# Editing a minibinder against a PIN family toxin

The target is a putative toxin-antitoxin system toxin component of the PIN family, from Betaproteobacteria.

Target sequence: MRLVLDTNLLVSSVISAGLPRQLLQAARAGEFEMCTSEVLLAELQRVLSRPKFASRLAGRTPENIVADLRQLALIVTPTLVPRVVPTDPDDDHVVAAAVAGAADLIASGDRRDLLPLGSHGGIPILTAREAWERLALQA

Starting binder: MPESYSPYLDREELEELLEEAREDQRELQEQYRKLRERYEQAKGEKNFKRARFLKVKLKEFSEDLAEVKEKIAIVERDLNSQ

Here is the predicted structure of the unmutated complex.
């Protein structure tokens, strides 16, 4: 099973205990394939570099966190970026990676833009809880 | 985990962190309960491979629950010191 995690969920998985972290641990254990793009990893690095996260990285740099994720994930290079979220073009990159990777679902923490879409191109957009429950049913 | 978040966060940010942590705790507790039910079912069915897998997951969730409990205690203390 192949998932794209949005940037909000990836940040949460790095800095906090919770279901996003459990999803990342499941990916590291090979329970599903995490899919992403260099554009999304660059955004993650910029967000993690904000001073408010510095004490929550456990001594790791944003660059090293992103390098570890790059080695873990399937990296895709979308040829097209659909314009599906007019209020936030960065969310279009999440959808683009999911399409390019033939992802089974998108896991998102974005209640304003991505989650209300419900799906794109038959790819459901789910919360971390819903994504976790999908993985638990298949285990 | 820091001994205090007050050097890094103002009151509004502390309140947001607390609400996030409590939501994380509720979600982890609910999923822990479900994992425990599946673990007991796997043991009853003598599916030992699945039982071992679920035991690892229960341990990972309990570690996160302990971390969230500690974070909540720290943030609550910081807010009471405001």

Every structure described here, and every gain, loss or lack of change, was computed rather than measured.

## 1. L17Y, K34H, E60S and E67Y

Together, L17Y, K34H, E60S and E67Y ranked far lower than the starting design, which served as the reference. On the binder's first helix, Y17 settled against target R56, while H34 gave up a salt bridge to target E133. On the second, S60 hydrogen-bonded to target Q22 and Q25, and Y67 stayed against target A17 but lost the salt bridge to R21. The broken charge pairs may have outweighed the additions, though no single edit can be blamed.

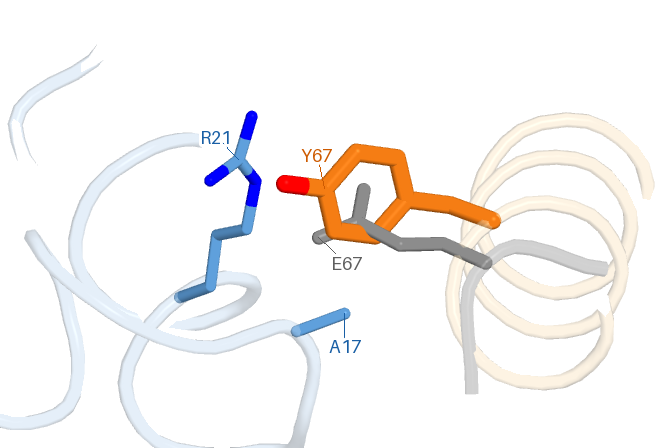
E67Y beside target A17 and R21, with the old side chain in gray, the new one in orange and target residues in blue. Each close-up shows one of several predicted models, with close polar atoms joined by dashes; the description keeps to bonds found in a majority of the models.

## 2. V68D

V68D was predicted to weaken binding greatly. The valine, on the second helix, had rested against target A17, and with aspartate the model found no reliable placement for the binder. A carboxylate is costly to pull out of water, and alanine's methyl group probably offered nothing in return.

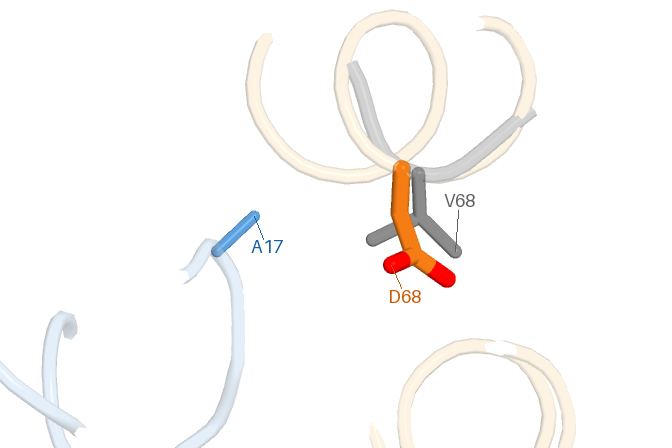
V68D overlaid on the reference pose, next to target A17.

## 3. R38H

The R38H mutant ranked higher and became the reference. Arginine at this first-helix position had only grazed target A136, whereas histidine packed against target L137. Nearby, binder Q31, K34 and L35 gained packing against target E133, L137 and W132, respectively, although binder R50 and F53 let go of target A139. The compact ring may have let this stretch of helix sit more snugly against the target.

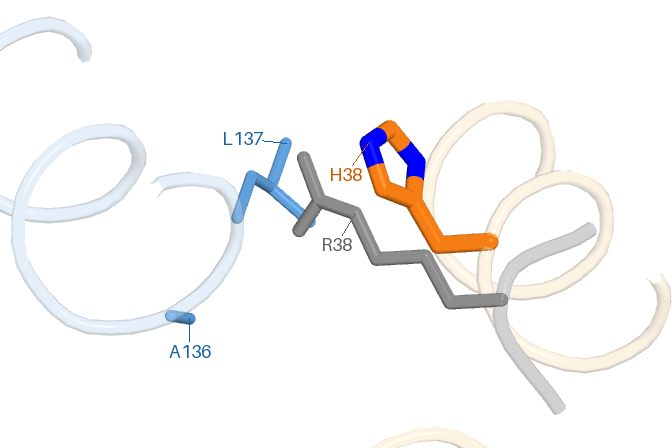
R38H with target A136 and L137.

## 4. Q31V

Added to the new reference, Q31V was predicted to destabilize the complex. The first-helix glutamine had touched target L19, W132 and E133, hydrogen-bonding to the last. Valine kept L19 and W132 and reached target R129, but its side chain cannot form hydrogen bonds. Binder K34 and L35 also lost their packing. In this background, those losses apparently outweighed the contacts recovered by binder R50, F53 and V68.

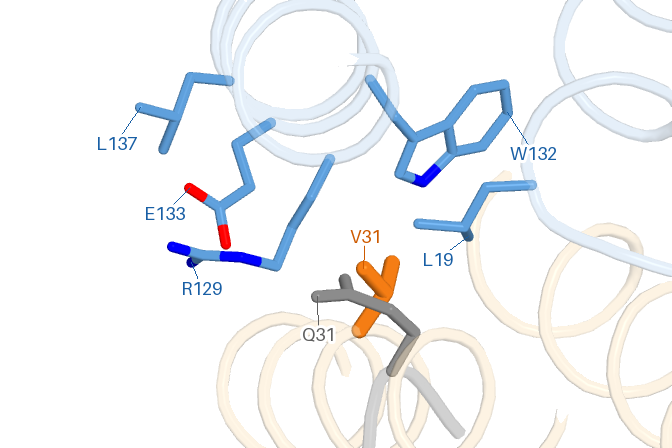
Q31V among target L19, R129, W132 and E133.

## 5. Y8K, E27L, L28Q and F53Y

Combining Y8K, E27L, L28Q and F53Y made the design far less likely to bind, by the model. In the reference, the binder's loop residue Y8 lay against target S55, E27 against target L19, L28 against target A17 and G18, and F53 against target E31 and A136. The mutant had no dependable docking arrangement. Making L28 polar may have hurt, but that edit was not tested alone.

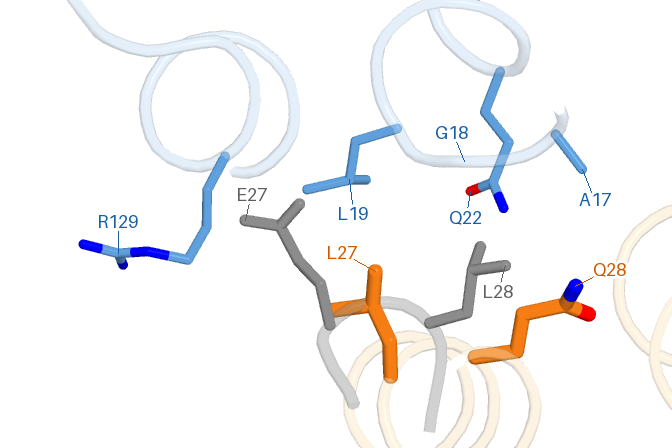
L28Q and E27L near target A17, G18 and L19.

## 6. L17V

L17V, on the first helix, ranked lower. Both leucine and valine only brushed target R56, so the local contacts do not explain the drop. Farther away, binder R50 lost a hydrogen bond to the backbone of target L137, and binder F53 slipped off target A136. Valine is less comfortable in helices than leucine, so an effect on the binder's own shape is possible.

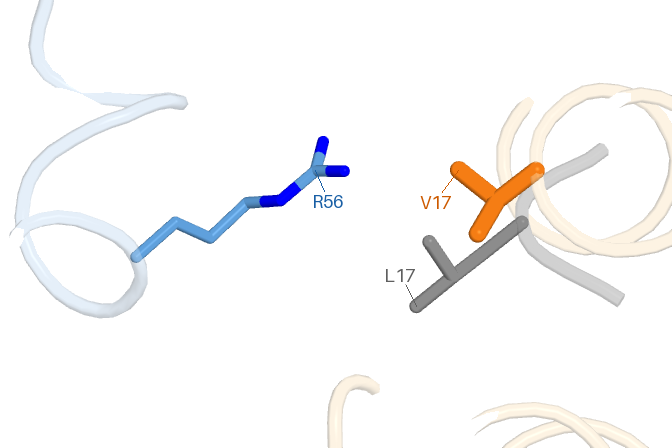
L17V alongside target R56.

## 7. Q31R, F53V, E60I and E67L

The set Q31R, F53V, E60I and E67L was predicted to destabilize the complex severely. It replaced the binder side chains that had hydrogen-bonded to target E133, packed against target E31 and A136, and formed a salt bridge with target R21. The model could not place the mutant with confidence, leaving each edit's share unknown.

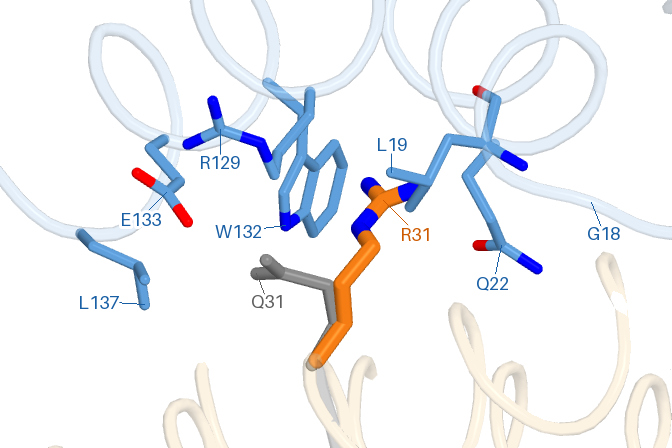
Q31R superimposed on the reference pose, among target L19, R129, W132 and E133.

## 8. D24K

With D24K, the design ranked far lower. The first-helix aspartate had made only glancing contact with target S16 and A17, yet the lysine mutant had no convincing bound position. Lost contacts explain little here. Perhaps a long, positive side chain fitted poorly beside this target loop.

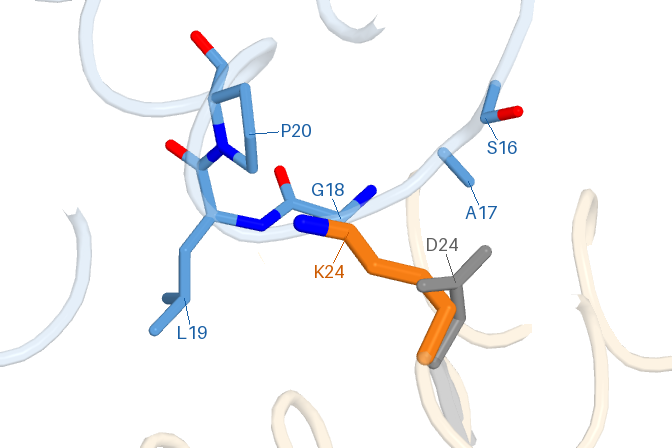
D24K laid over the reference pose, beside the target stretch from S16 to P20.

## 9. Y8F, E27K, E60D and E67Q

Y8F, E27K, E60D and E67Q were jointly predicted to weaken binding sharply. E27K reversed a charge beside target L19, and E67Q removed the charge that had paired with target R21. The other edits were chemically milder. No trustworthy pose emerged, so it is only an inference that a more positive binder suited this arginine-bearing surface poorly.

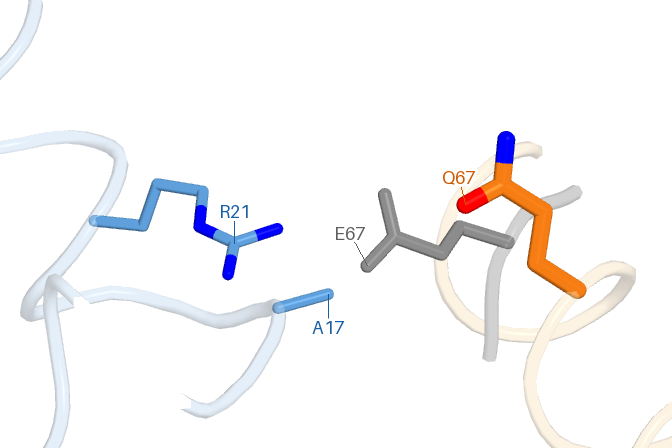
E67Q with target A17 and R21.

## 10. E60Q

E60Q left predicted binding essentially unchanged and was not kept. Glutamate and glutamine at this second-helix position both hydrogen-bonded to target Q22 through the binder's backbone. That bond does not need a charged side chain, which probably explains the tolerance.

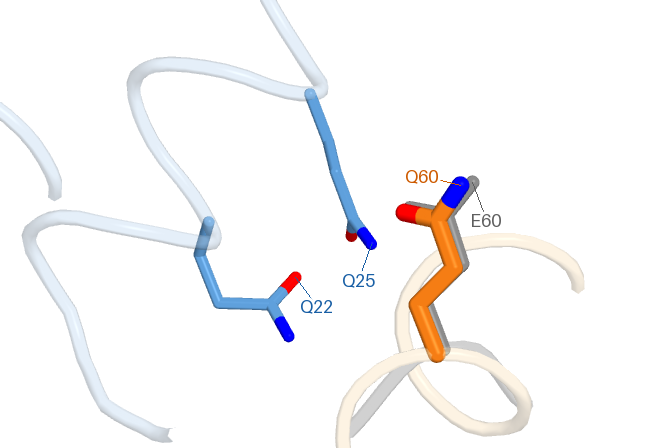
E60Q near target Q22 and Q25.

## 11. K71F

K71F ranked about level with the reference, which stayed in place. Lysine on the second helix had put a positive charge near target R56, and phenylalanine packed against that arginine instead. Trading repulsion for packing looks attractive, and the contacts do not reveal why it brought no clear gain.

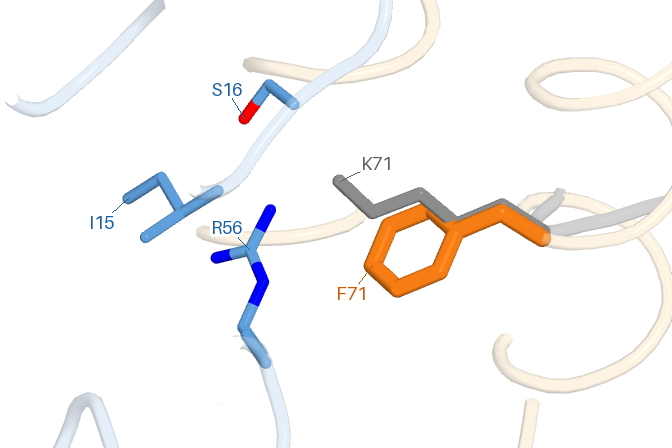
K71F beside target I15, S16 and R56.

## 12. E27Q, L28I, E60I and F61W

The mutant carrying E27Q, L28I, E60I and F61W was much less likely to bind, according to the model. Binder E27 and L28 had covered target A17 through L19, while binder F61 nestled among target L19, Q22 and W132. The mutant's placement was uncertain. A larger ring or a differently branched side chain could have spoiled the fit, but the effects cannot be separated.

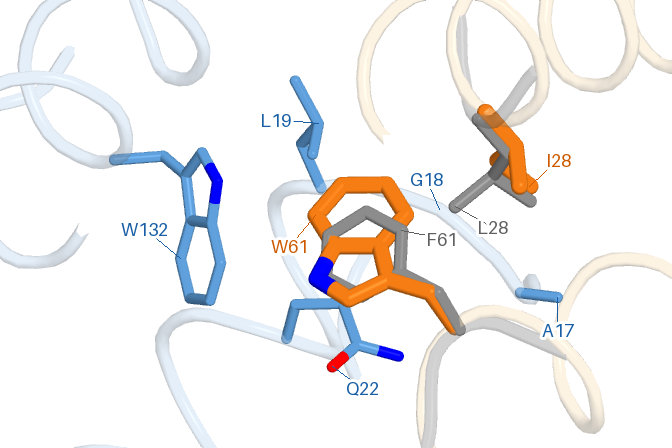
F61W and L28I overlaid on the reference pose, with target A17, G18, L19, Q22 and W132.

## 13. P2V

P2V had no appreciable effect on the predicted stability of the complex and was set aside. In the binder's opening loop, proline and valine alike merely skimmed target S55, suggesting that this position contributed little.

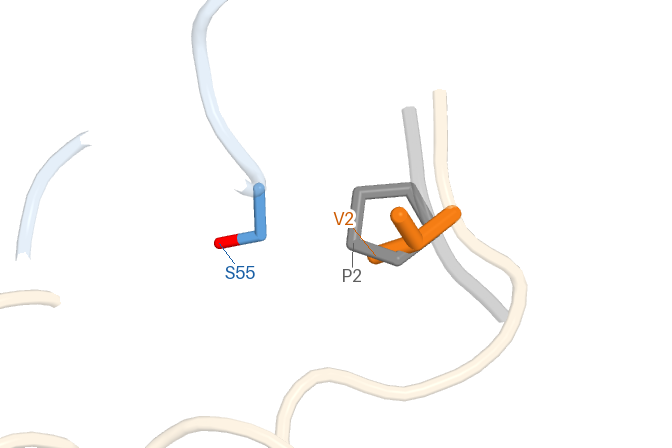
P2V next to target S55.

## 14. F53I

F53I was predicted to weaken binding. The phenylalanine had extended from the second helix to target E31 and A136, whereas isoleucine made no lasting contact. Binder K34 and L35 also lost their packing around target W132 and L137. Being hydrophobic was apparently not enough, and the ring's reach may have mattered.

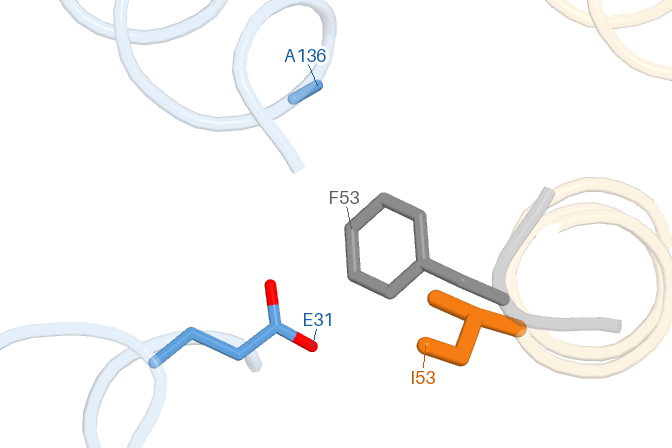
F53I with target E31 and A136.

## 15. D24L, E27Q, K57S and E67D

Introducing D24L, E27Q, K57S and E67D gave a mutant that ranked far lower. Binder K57, on the second helix, had formed a salt bridge with target E31 and lain against target W132, roles a short, neutral serine is unlikely to fill. E67D shortened a partner of target R21. Either could have contributed, but the edits came as a group and yielded no reliable pose.

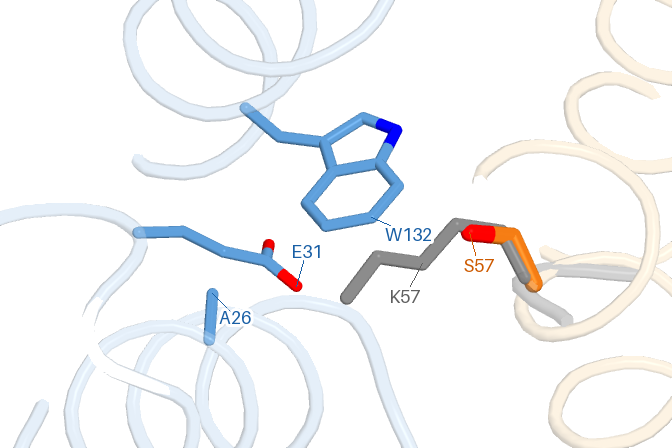
K57S placed on the reference pose, near target A26, E31 and W132.

## 16. D64W

D64W was predicted to destabilize the complex greatly. From the second helix, aspartate had touched target A17, hydrogen-bonded to the G18 backbone and to Q22, and formed a salt bridge with R21. Tryptophan simply leaned on target R21, Q22 and Q25. Binder D24 and V68 picked up some packing, but this seemingly could not replace the polar network around a small carboxylate.

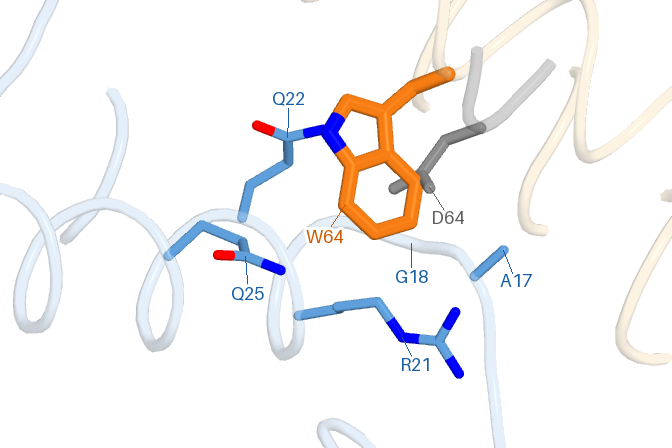
D64W among target A17, G18, R21, Q22 and Q25.

## 17. F61V

F61V made binding far less likely, by the model. The second-helix phenylalanine had spanned target L19, Q22 and W132, linking parts of the target that are distant in sequence. With valine, the binder found no well-defined position, plausibly because the smaller side chain left a gap in the hydrophobic centre of the interface.

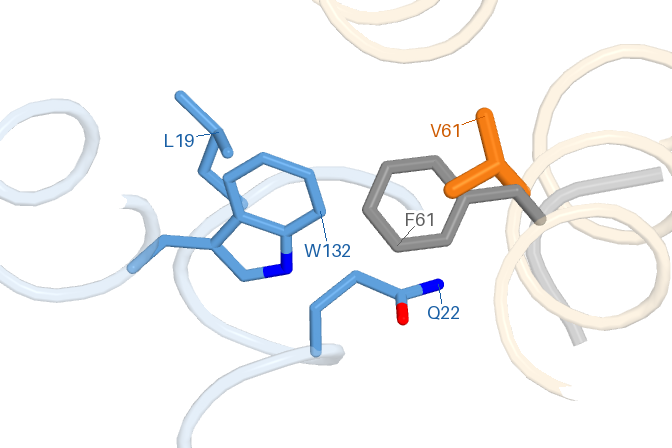
F61V superimposed on the reference pose, with target L19, Q22 and W132.

## 18. D24N, Q31V, F48M and E60N

Together, D24N, Q31V, F48M and E60N were predicted to strengthen binding, and this mutant became the reference. Binder N24 hydrogen-bonded to the backbone of target A17, a residue the aspartate had hardly reached. Binder V31 packed against target L19, R129 and W132, giving up the hydrogen bond to E133. On the second helix, N60 kept its backbone bond to target Q22, and position 48 had no persistent target contact before or after.

Elsewhere, binder L28 gained target L19, and binder E30 formed a salt bridge with target R129. Against that, binder K34 came near the like-charged R129, and both K34 and L35 left target L137. Since Q31V alone had ranked lower, the accompanying edits evidently mattered. The new bond from N24 is a plausible contributor, but no mutant isolated it.

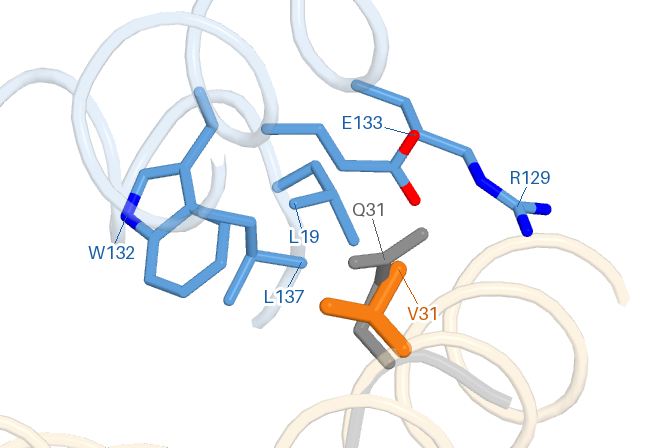
Q31V with target L19, R129, W132, E133 and L137.

## What this target wants from a binder

The best design overall carried D24N, Q31V, R38H, F48M and E60N, and ranked higher than the start.

Final binder: MPESYSPYLDREELEELLEEARENQRELQEVYRKLREHYEQAKGEKNMKRARFLKVKLKNFSEDLAEVKEKIAIVERDLNSQ

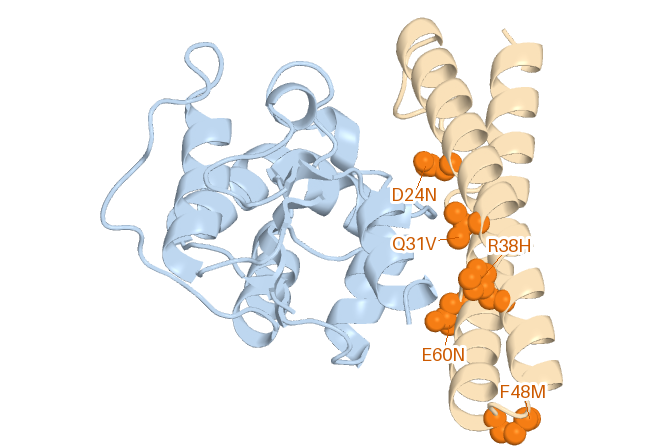
The whole final complex, with the target in pale blue, the binder in pale orange and side chains that differ from the start as orange spheres.

The predictions favor a hydrophobic centre over target L19 and W132, supplied by binder L28, V31, L35 and F61, with binder F53 reaching target E31 and A136. Phenylalanine was preferred to the smaller branched residues tried at binder positions 53 and 61. At position 38, histidine against target L137 was the only edit that ranked higher on its own.

Around that centre, they favor matched polar groups, most clearly a small, acidic D64 facing target G18, R21 and Q22. The final model also paired binder E20, E30 and E67 with target R56, R129 and R21, and binder K34 and K57 with target E133 and E31, though none of these was tested singly. Binder N24 and V31 are supported only as part of their combination.

The predictions argue against lysine at binder position 24, aspartate at 68, tryptophan at 64, valine at 17, and valine at 31 as a lone edit. Binder positions 2, 60 and 71 each tolerated the single substitution tried, and look like the safer places to vary.